Side-chain replacements in a minibinder against a VOC domain-containing protein

The site on this VOC domain-containing protein from Chloroflexota poses a mixed chemical problem. A binder must cover aromatic side chains on a helix and aliphatic ones on neighbouring strands, while accommodating polar backbone groups and charged residues. No binder described here has been made or tested, and all structures and outcomes are computed.

The target sequence is: MVAPAVENRPMTEEADHLKINSIDHLHLWVGNAKQAMYWWWKGFGFKPVAYSGLETGNRRFASYVLESGKIRLVVSAAYKPTDEMSAHHMLHGDGVKVIALGVDDVEDAYKATTSRGAVSAWAPREEADEHGVLRTSAIRAYGETLHVFVDRSGYHGPFAPTYQPLNLPAESAGLKPRSITSSATSSLAR

The starting 64-residue minibinder is: MSETLRRIIKLLRNGDIEGVDRVMEAALESMPDEVRESYGPELERRERKTFYQVAFSLIELQPR

Each step makes one or two replacements in the parent sequence, meaning the best design so far, and is compared with it.

The first step combines A27F in binder helix 2 with E47W in helix 4, and the design ranks worse. In the parent sequence, Ala27 grazes target Phe44, while Glu47 lies against target Trp39, near the like charge of target Asp94. The variant has no reliably predicted pose. The larger rings may be hard to accommodate, but neither can be blamed individually.

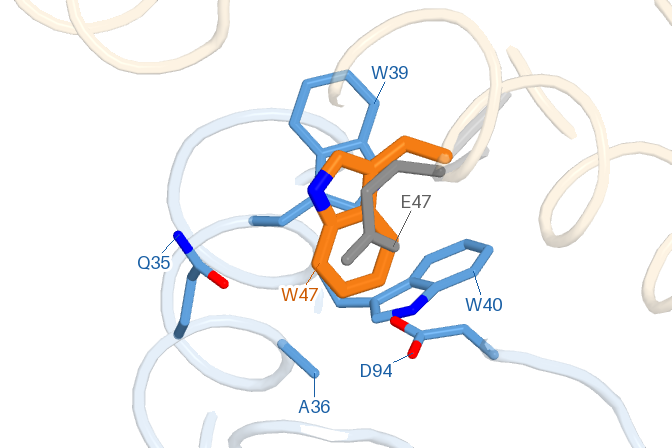
E47W beside target Trp39, Trp40 and Asp94, with the old side chain gray, the new one orange and target residues blue. Throughout, dashed lines are the polar contacts of just the one model drawn; the text goes by what most predictions agree on, which may be fewer bonds.

Y39F, in a binder loop, leaves the ranking about the same. Tyr39 hydrogen-bonds to the backbone of target Gln35 and rests against that residue and target Trp39. Phenylalanine lacks the hydroxyl for this bond and, in a shifted pose, meets target Tyr38 and Trp39. The changes may offset each other, and the parent sequence stays.

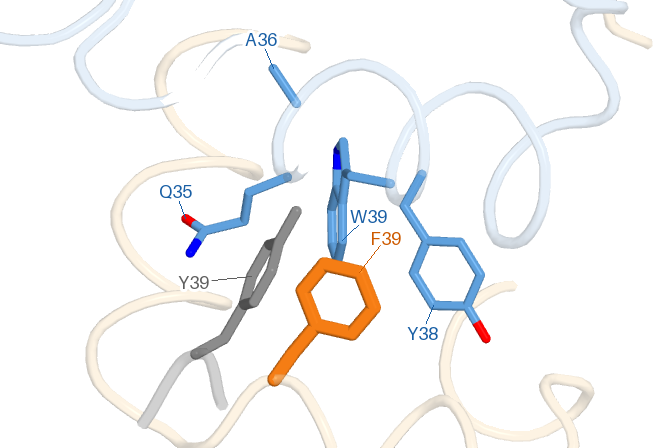
Y39F with target Gln35, Ala36, Tyr38 and Trp39.

With R46Q and E47N, both in helix 4, the modelled interface improves. Arg46 only brushes target His89, Gly93 and Asp94, whereas Gln46 hydrogen-bonds to the Asp94 backbone. Asn47 keeps the contact with target Trp39 without placing a negative charge near Asp94. As the pose shifts, binder Leu43 reaches target Gln35, although binder Met1 and Thr50 lose hydrogen bonds to the target backbone. The new bond and reduced repulsion are both plausible causes, and both replacements are carried forward.

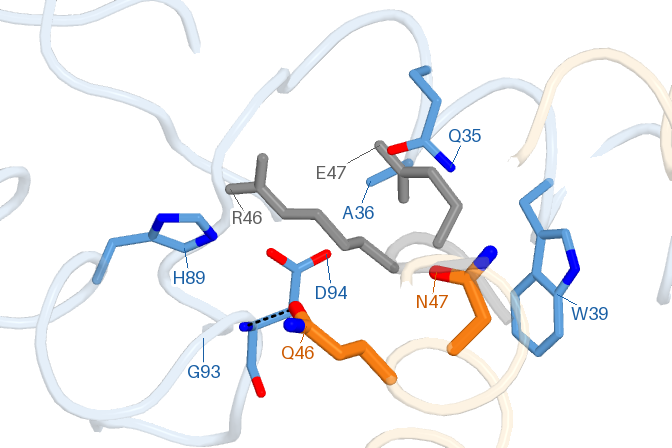
R46Q and E47N near target Trp39, His89, Gly93 and Asp94.

R48M, also in helix 4, makes no appreciable difference and is not kept. Arginine and methionine alike only skim target Trp39. The pose adjusts, bringing binder Ala27 onto target Phe44 and taking binder Leu61 off target Leu101, apparently an even trade.

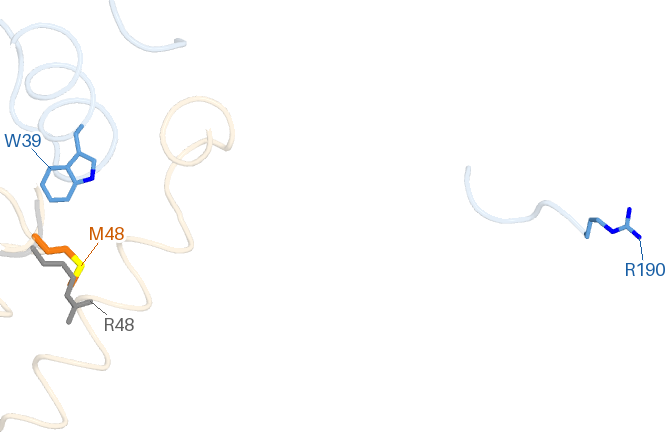
R48M with target Trp39 and Arg190.

The loop replacement Y39H ranks level with the parent sequence. Tyr39 here hydrogen-bonds to the backbone of target Gln35 and Trp39, while histidine bonds to Gln35 and stays packed against both in a shifted pose. A smaller polar ring seems able to do similar work, and tyrosine remains.

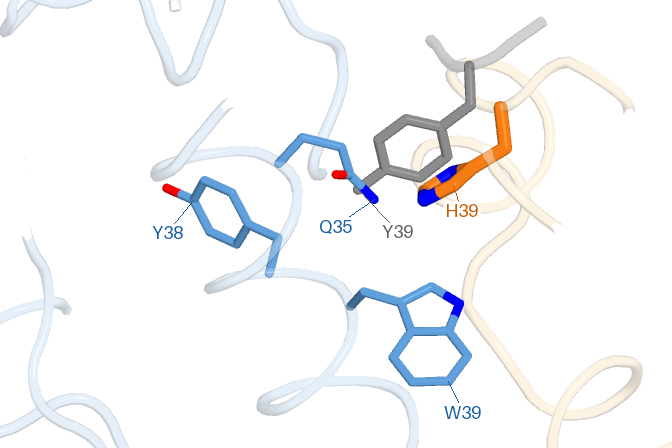
Y39H beside target Gln35, Tyr38 and Trp39.

Pairing P41Q with E60I in helix 4 gives a predicted loss. Binder position 41 has no persistent target contact with either side chain. Glu60 lies against target Val6, a contact that isoleucine does not keep, and the shifted pose brings binder Glu34 to target Pro177. These small changes do not clearly explain the result.

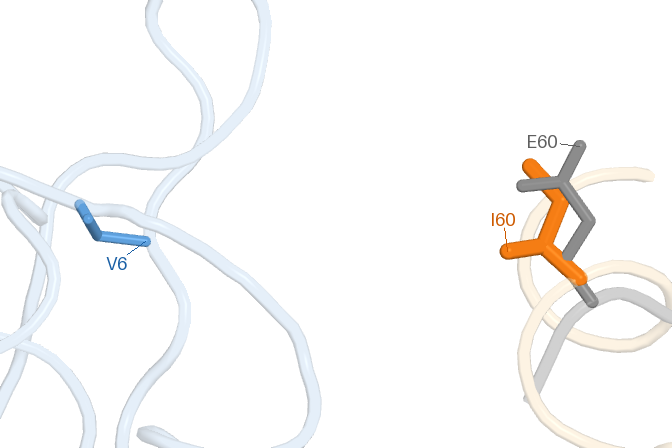
E60I with target Val6.

P32Y and R64K, in a binder loop and at its C-terminus, together rank worse. Pro32 lightly touches target Lys42, but tyrosine finds no steady partner, and position 64 has none before or after. Losing proline's backbone constraint could contribute to the accompanying shift in pose, although this step does not isolate that effect.

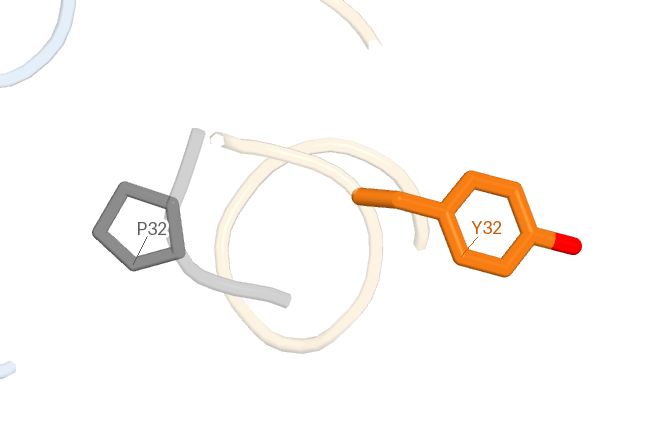
P32Y with the old binder laid onto the new pose, where no target residue is close enough to be drawn.

When A27L in helix 2 accompanies E37D in helix 3, the modelled interface deteriorates sharply. Leucine presses against target Gly43 and Phe44, where alanine makes only a glancing contact with Phe44. However, the pose moves and binder Thr4 and Met31 lose their hold on that ring. Binder position 37 has no steady contact in either form. Extra bulk at position 27 may displace other packing, though aspartate's low helix propensity could also matter.

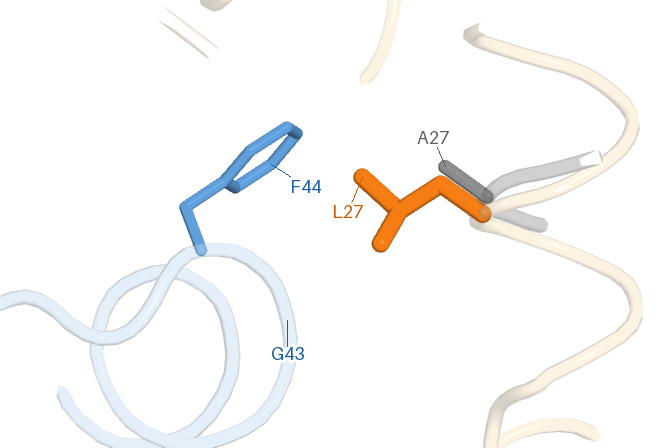
A27L against target Gly43 and Phe44.

R36F in helix 3 and L61I in helix 4 produce a predicted loss. Neither side chain at binder position 36 engages the target steadily. Ile61 keeps leucine's contacts with target Ile23 and Leu101 and adds target Ile99 in a shifted pose, so the contacts do not account for the loss.

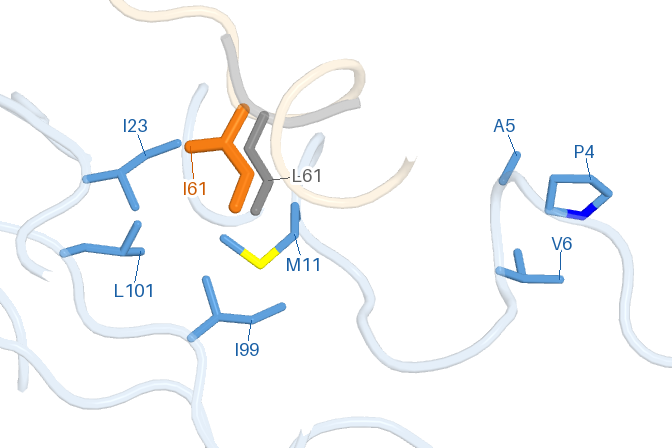
L61I among target residues including Ile23, Ile99 and Leu101.

The ranking after E37Q in helix 3 and E60V in helix 4 is essentially unchanged, and neither is adopted. Binder position 37 remains without a steady partner, and Val60 gives up the contact with target Val6. That contact therefore seems dispensable, which argues against its loss alone explaining the earlier result for P41Q with E60I.

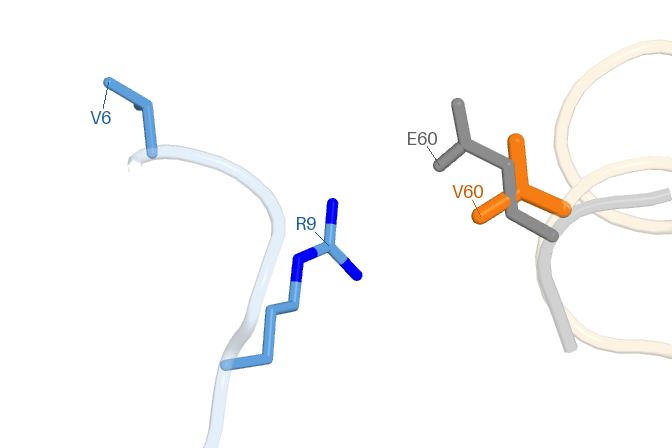
E60V with target Val6 and Arg9.

Y39F, now made in the parent sequence carrying Gln46 and Asn47, ranks better and is carried forward. The loop's ring stays against target Gln35 and Trp39 while giving up its hydrogen bonds to their backbone. In the shifted pose, binder Ala27 settles on target Phe44 as binder Met31 leaves it, and binder Arg48 meets target Trp39. Because the same replacement is neutral in the starting design, its benefit depends on context. Releasing the hydrogen bonds may allow better seating only once helix 4 has changed.

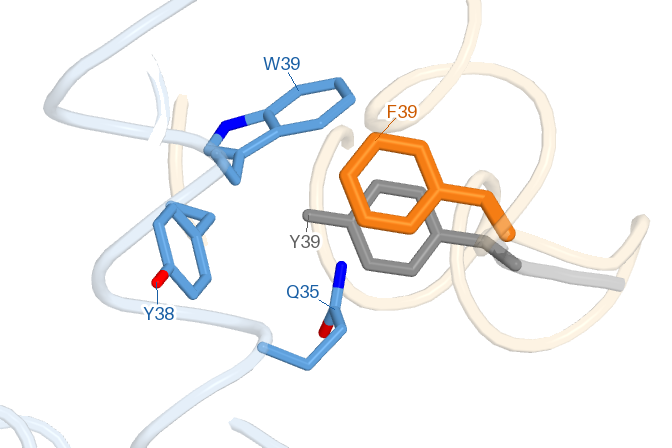
Y39F beside target Gln35, Tyr38 and Trp39.

L43F in helix 4 brings a large predicted loss. Leucine contacts target Gln35, and phenylalanine extends to target Ala36 and Trp39 as well. The pose shifts, however, separating binder Gln46 from target Asp94 and binder Arg48 from target Trp39. New hydrogen bonds from binder Ser38 and Thr50 evidently do not compensate. The larger ring probably gains its contacts at the expense of a better placement of the helix.

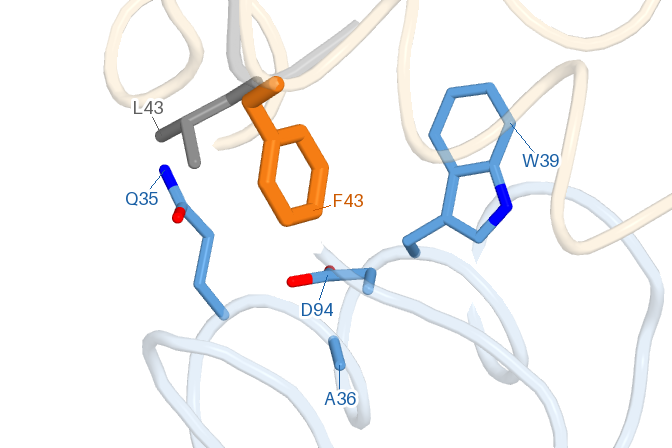
L43F with target Gln35, Ala36, Trp39 and Asp94.

Q46G with N47D, both in helix 4, ranks far worse. No dependable pose is obtained, so any explanation rests on the parent sequence, where Gln46 bonds to the backbone of target Asp94 and Asn47 lies on target Trp39. Glycine removes the bonding side chain and tends to destabilize helices, while aspartate would return a negative charge to the vicinity of Asp94. Either or both could be responsible.

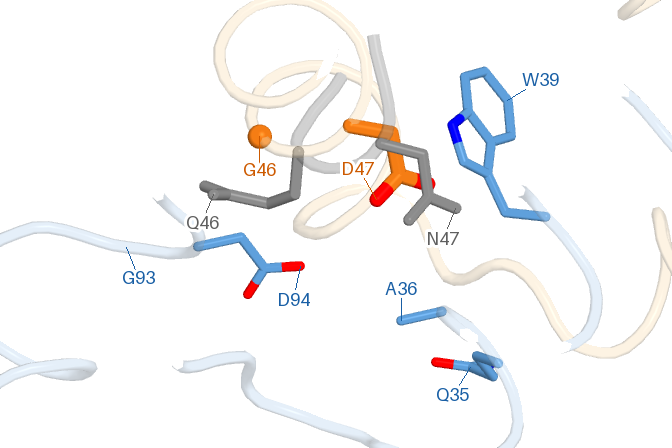
Q46G and N47D near target Trp39, Gly93 and Asp94.

E34D in helix 3 and F51M in helix 4 yield a predicted gain, and both enter the parent sequence. Binder position 34 has no lasting target contact, and Met51 meets target Trp40 and Phe44 just as phenylalanine does. Elsewhere, binder Ile8, Met24 and Met31 gain contacts with target Phe44, Trp39 and Lys42, respectively, while binder Ala27 leaves Phe44 and binder Leu58 leaves target Ile71. Flexible methionine may let its neighbours fit around the target's aromatic helix, but its effect cannot be separated from that of E34D.

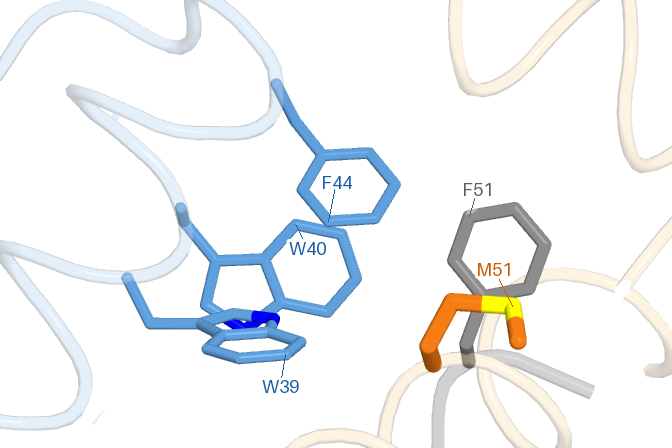
F51M with target Trp39, Trp40 and Phe44.

E44V and S57I, both in helix 4, are neutral together and are not retained. Ile57 keeps serine's contact with target Leu26 and adds target Val96 and Ile99, whereas Val44 hardly reaches target Trp39, on which Glu44 rests. Binder Asp34 gains a hydrogen bond to the backbone of target Leu175, but binder Val54 and Leu58 lose target Leu28 and Leu26, respectively. The packing appears merely redistributed.

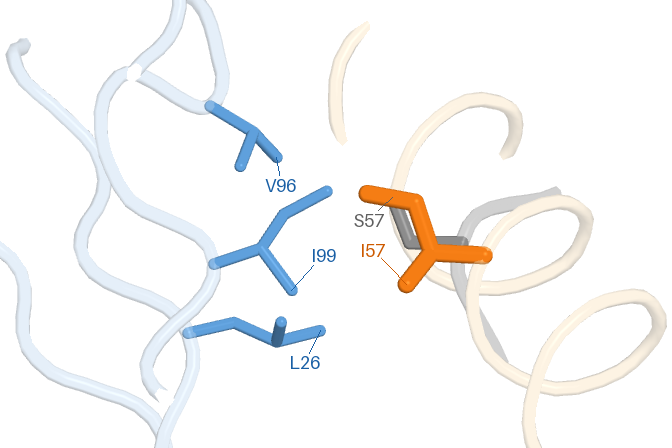
S57I with target Leu26, Val96 and Ile99.

With T4A in helix 1 and R48M in helix 4, the modelled interface deteriorates. Both positions keep their target partners, Phe44 and Trp39, respectively. Yet binder Ser2 loses its packing with target Phe46, and binder Met24 and Glu44 lose theirs with target Trp39. The earlier neutral result for R48M points tentatively to T4A, but that result comes from a different parent sequence.

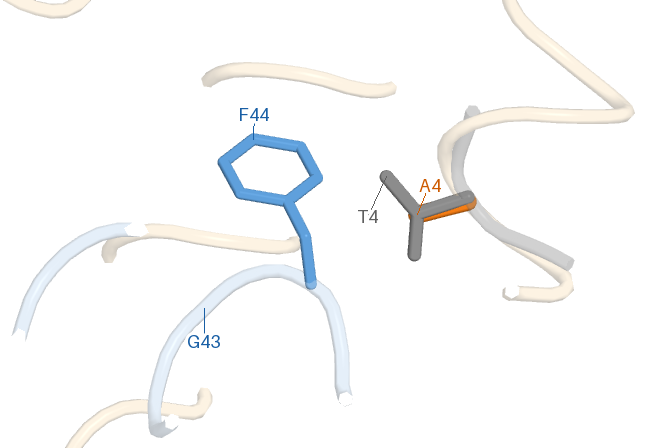
T4A beside target Gly43 and Phe44.

The best design overall carries E34D, Y39F, R46Q, E47N and F51M. It ranks far better than the starting design, and its interface is predicted with confidence.

Its sequence is: MSETLRRIIKLLRNGDIEGVDRVMEAALESMPDDVRESFGPELERQNRKTMYQVAFSLIELQPR

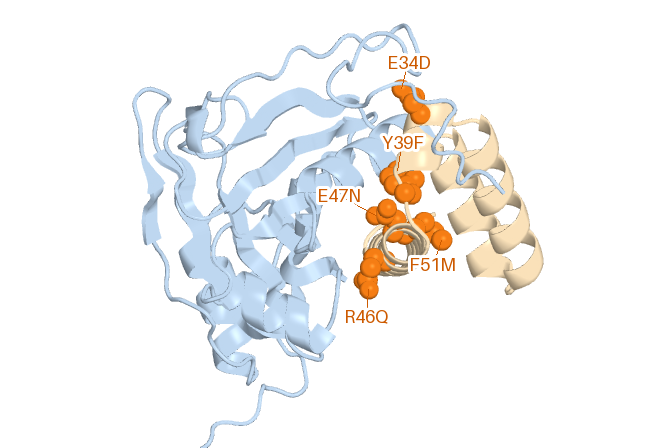
The whole final complex, with the target pale blue, the binder pale orange and side chains that differ from the start as orange spheres.

The predictions favor a binder that surrounds target Trp39, Trp40 and Phe44 with mostly nonpolar side chains, here Thr4, Ile8, Met24, Leu28, Met31, Phe39 and Met51. Binder position 39 accepts several rings, with phenylalanine preferred once Gln46 and Asn47 are present. Along helix 4, binder Thr50, Val54, Ser57, Leu58 and Leu61 cover the aliphatic residues of the target's strands with small or aliphatic side chains. Near target Asp94, the favored pair is neutral and polar, Gln46 and Asn47, while binder Ser2, Lys49 and Gln53 supply further hydrogen bonds to the target backbone.

The predictions disfavor phenylalanine in place of binder Leu43. Less certainly, because the evidence comes from paired replacements, they also disfavor bulk at binder position 27, glycine at 46, an acidic residue or tryptophan at 47, and the loss of Thr4 or Pro32. A larger side chain that touches more of this target is best judged by whether the rest of the modelled interface stays in place.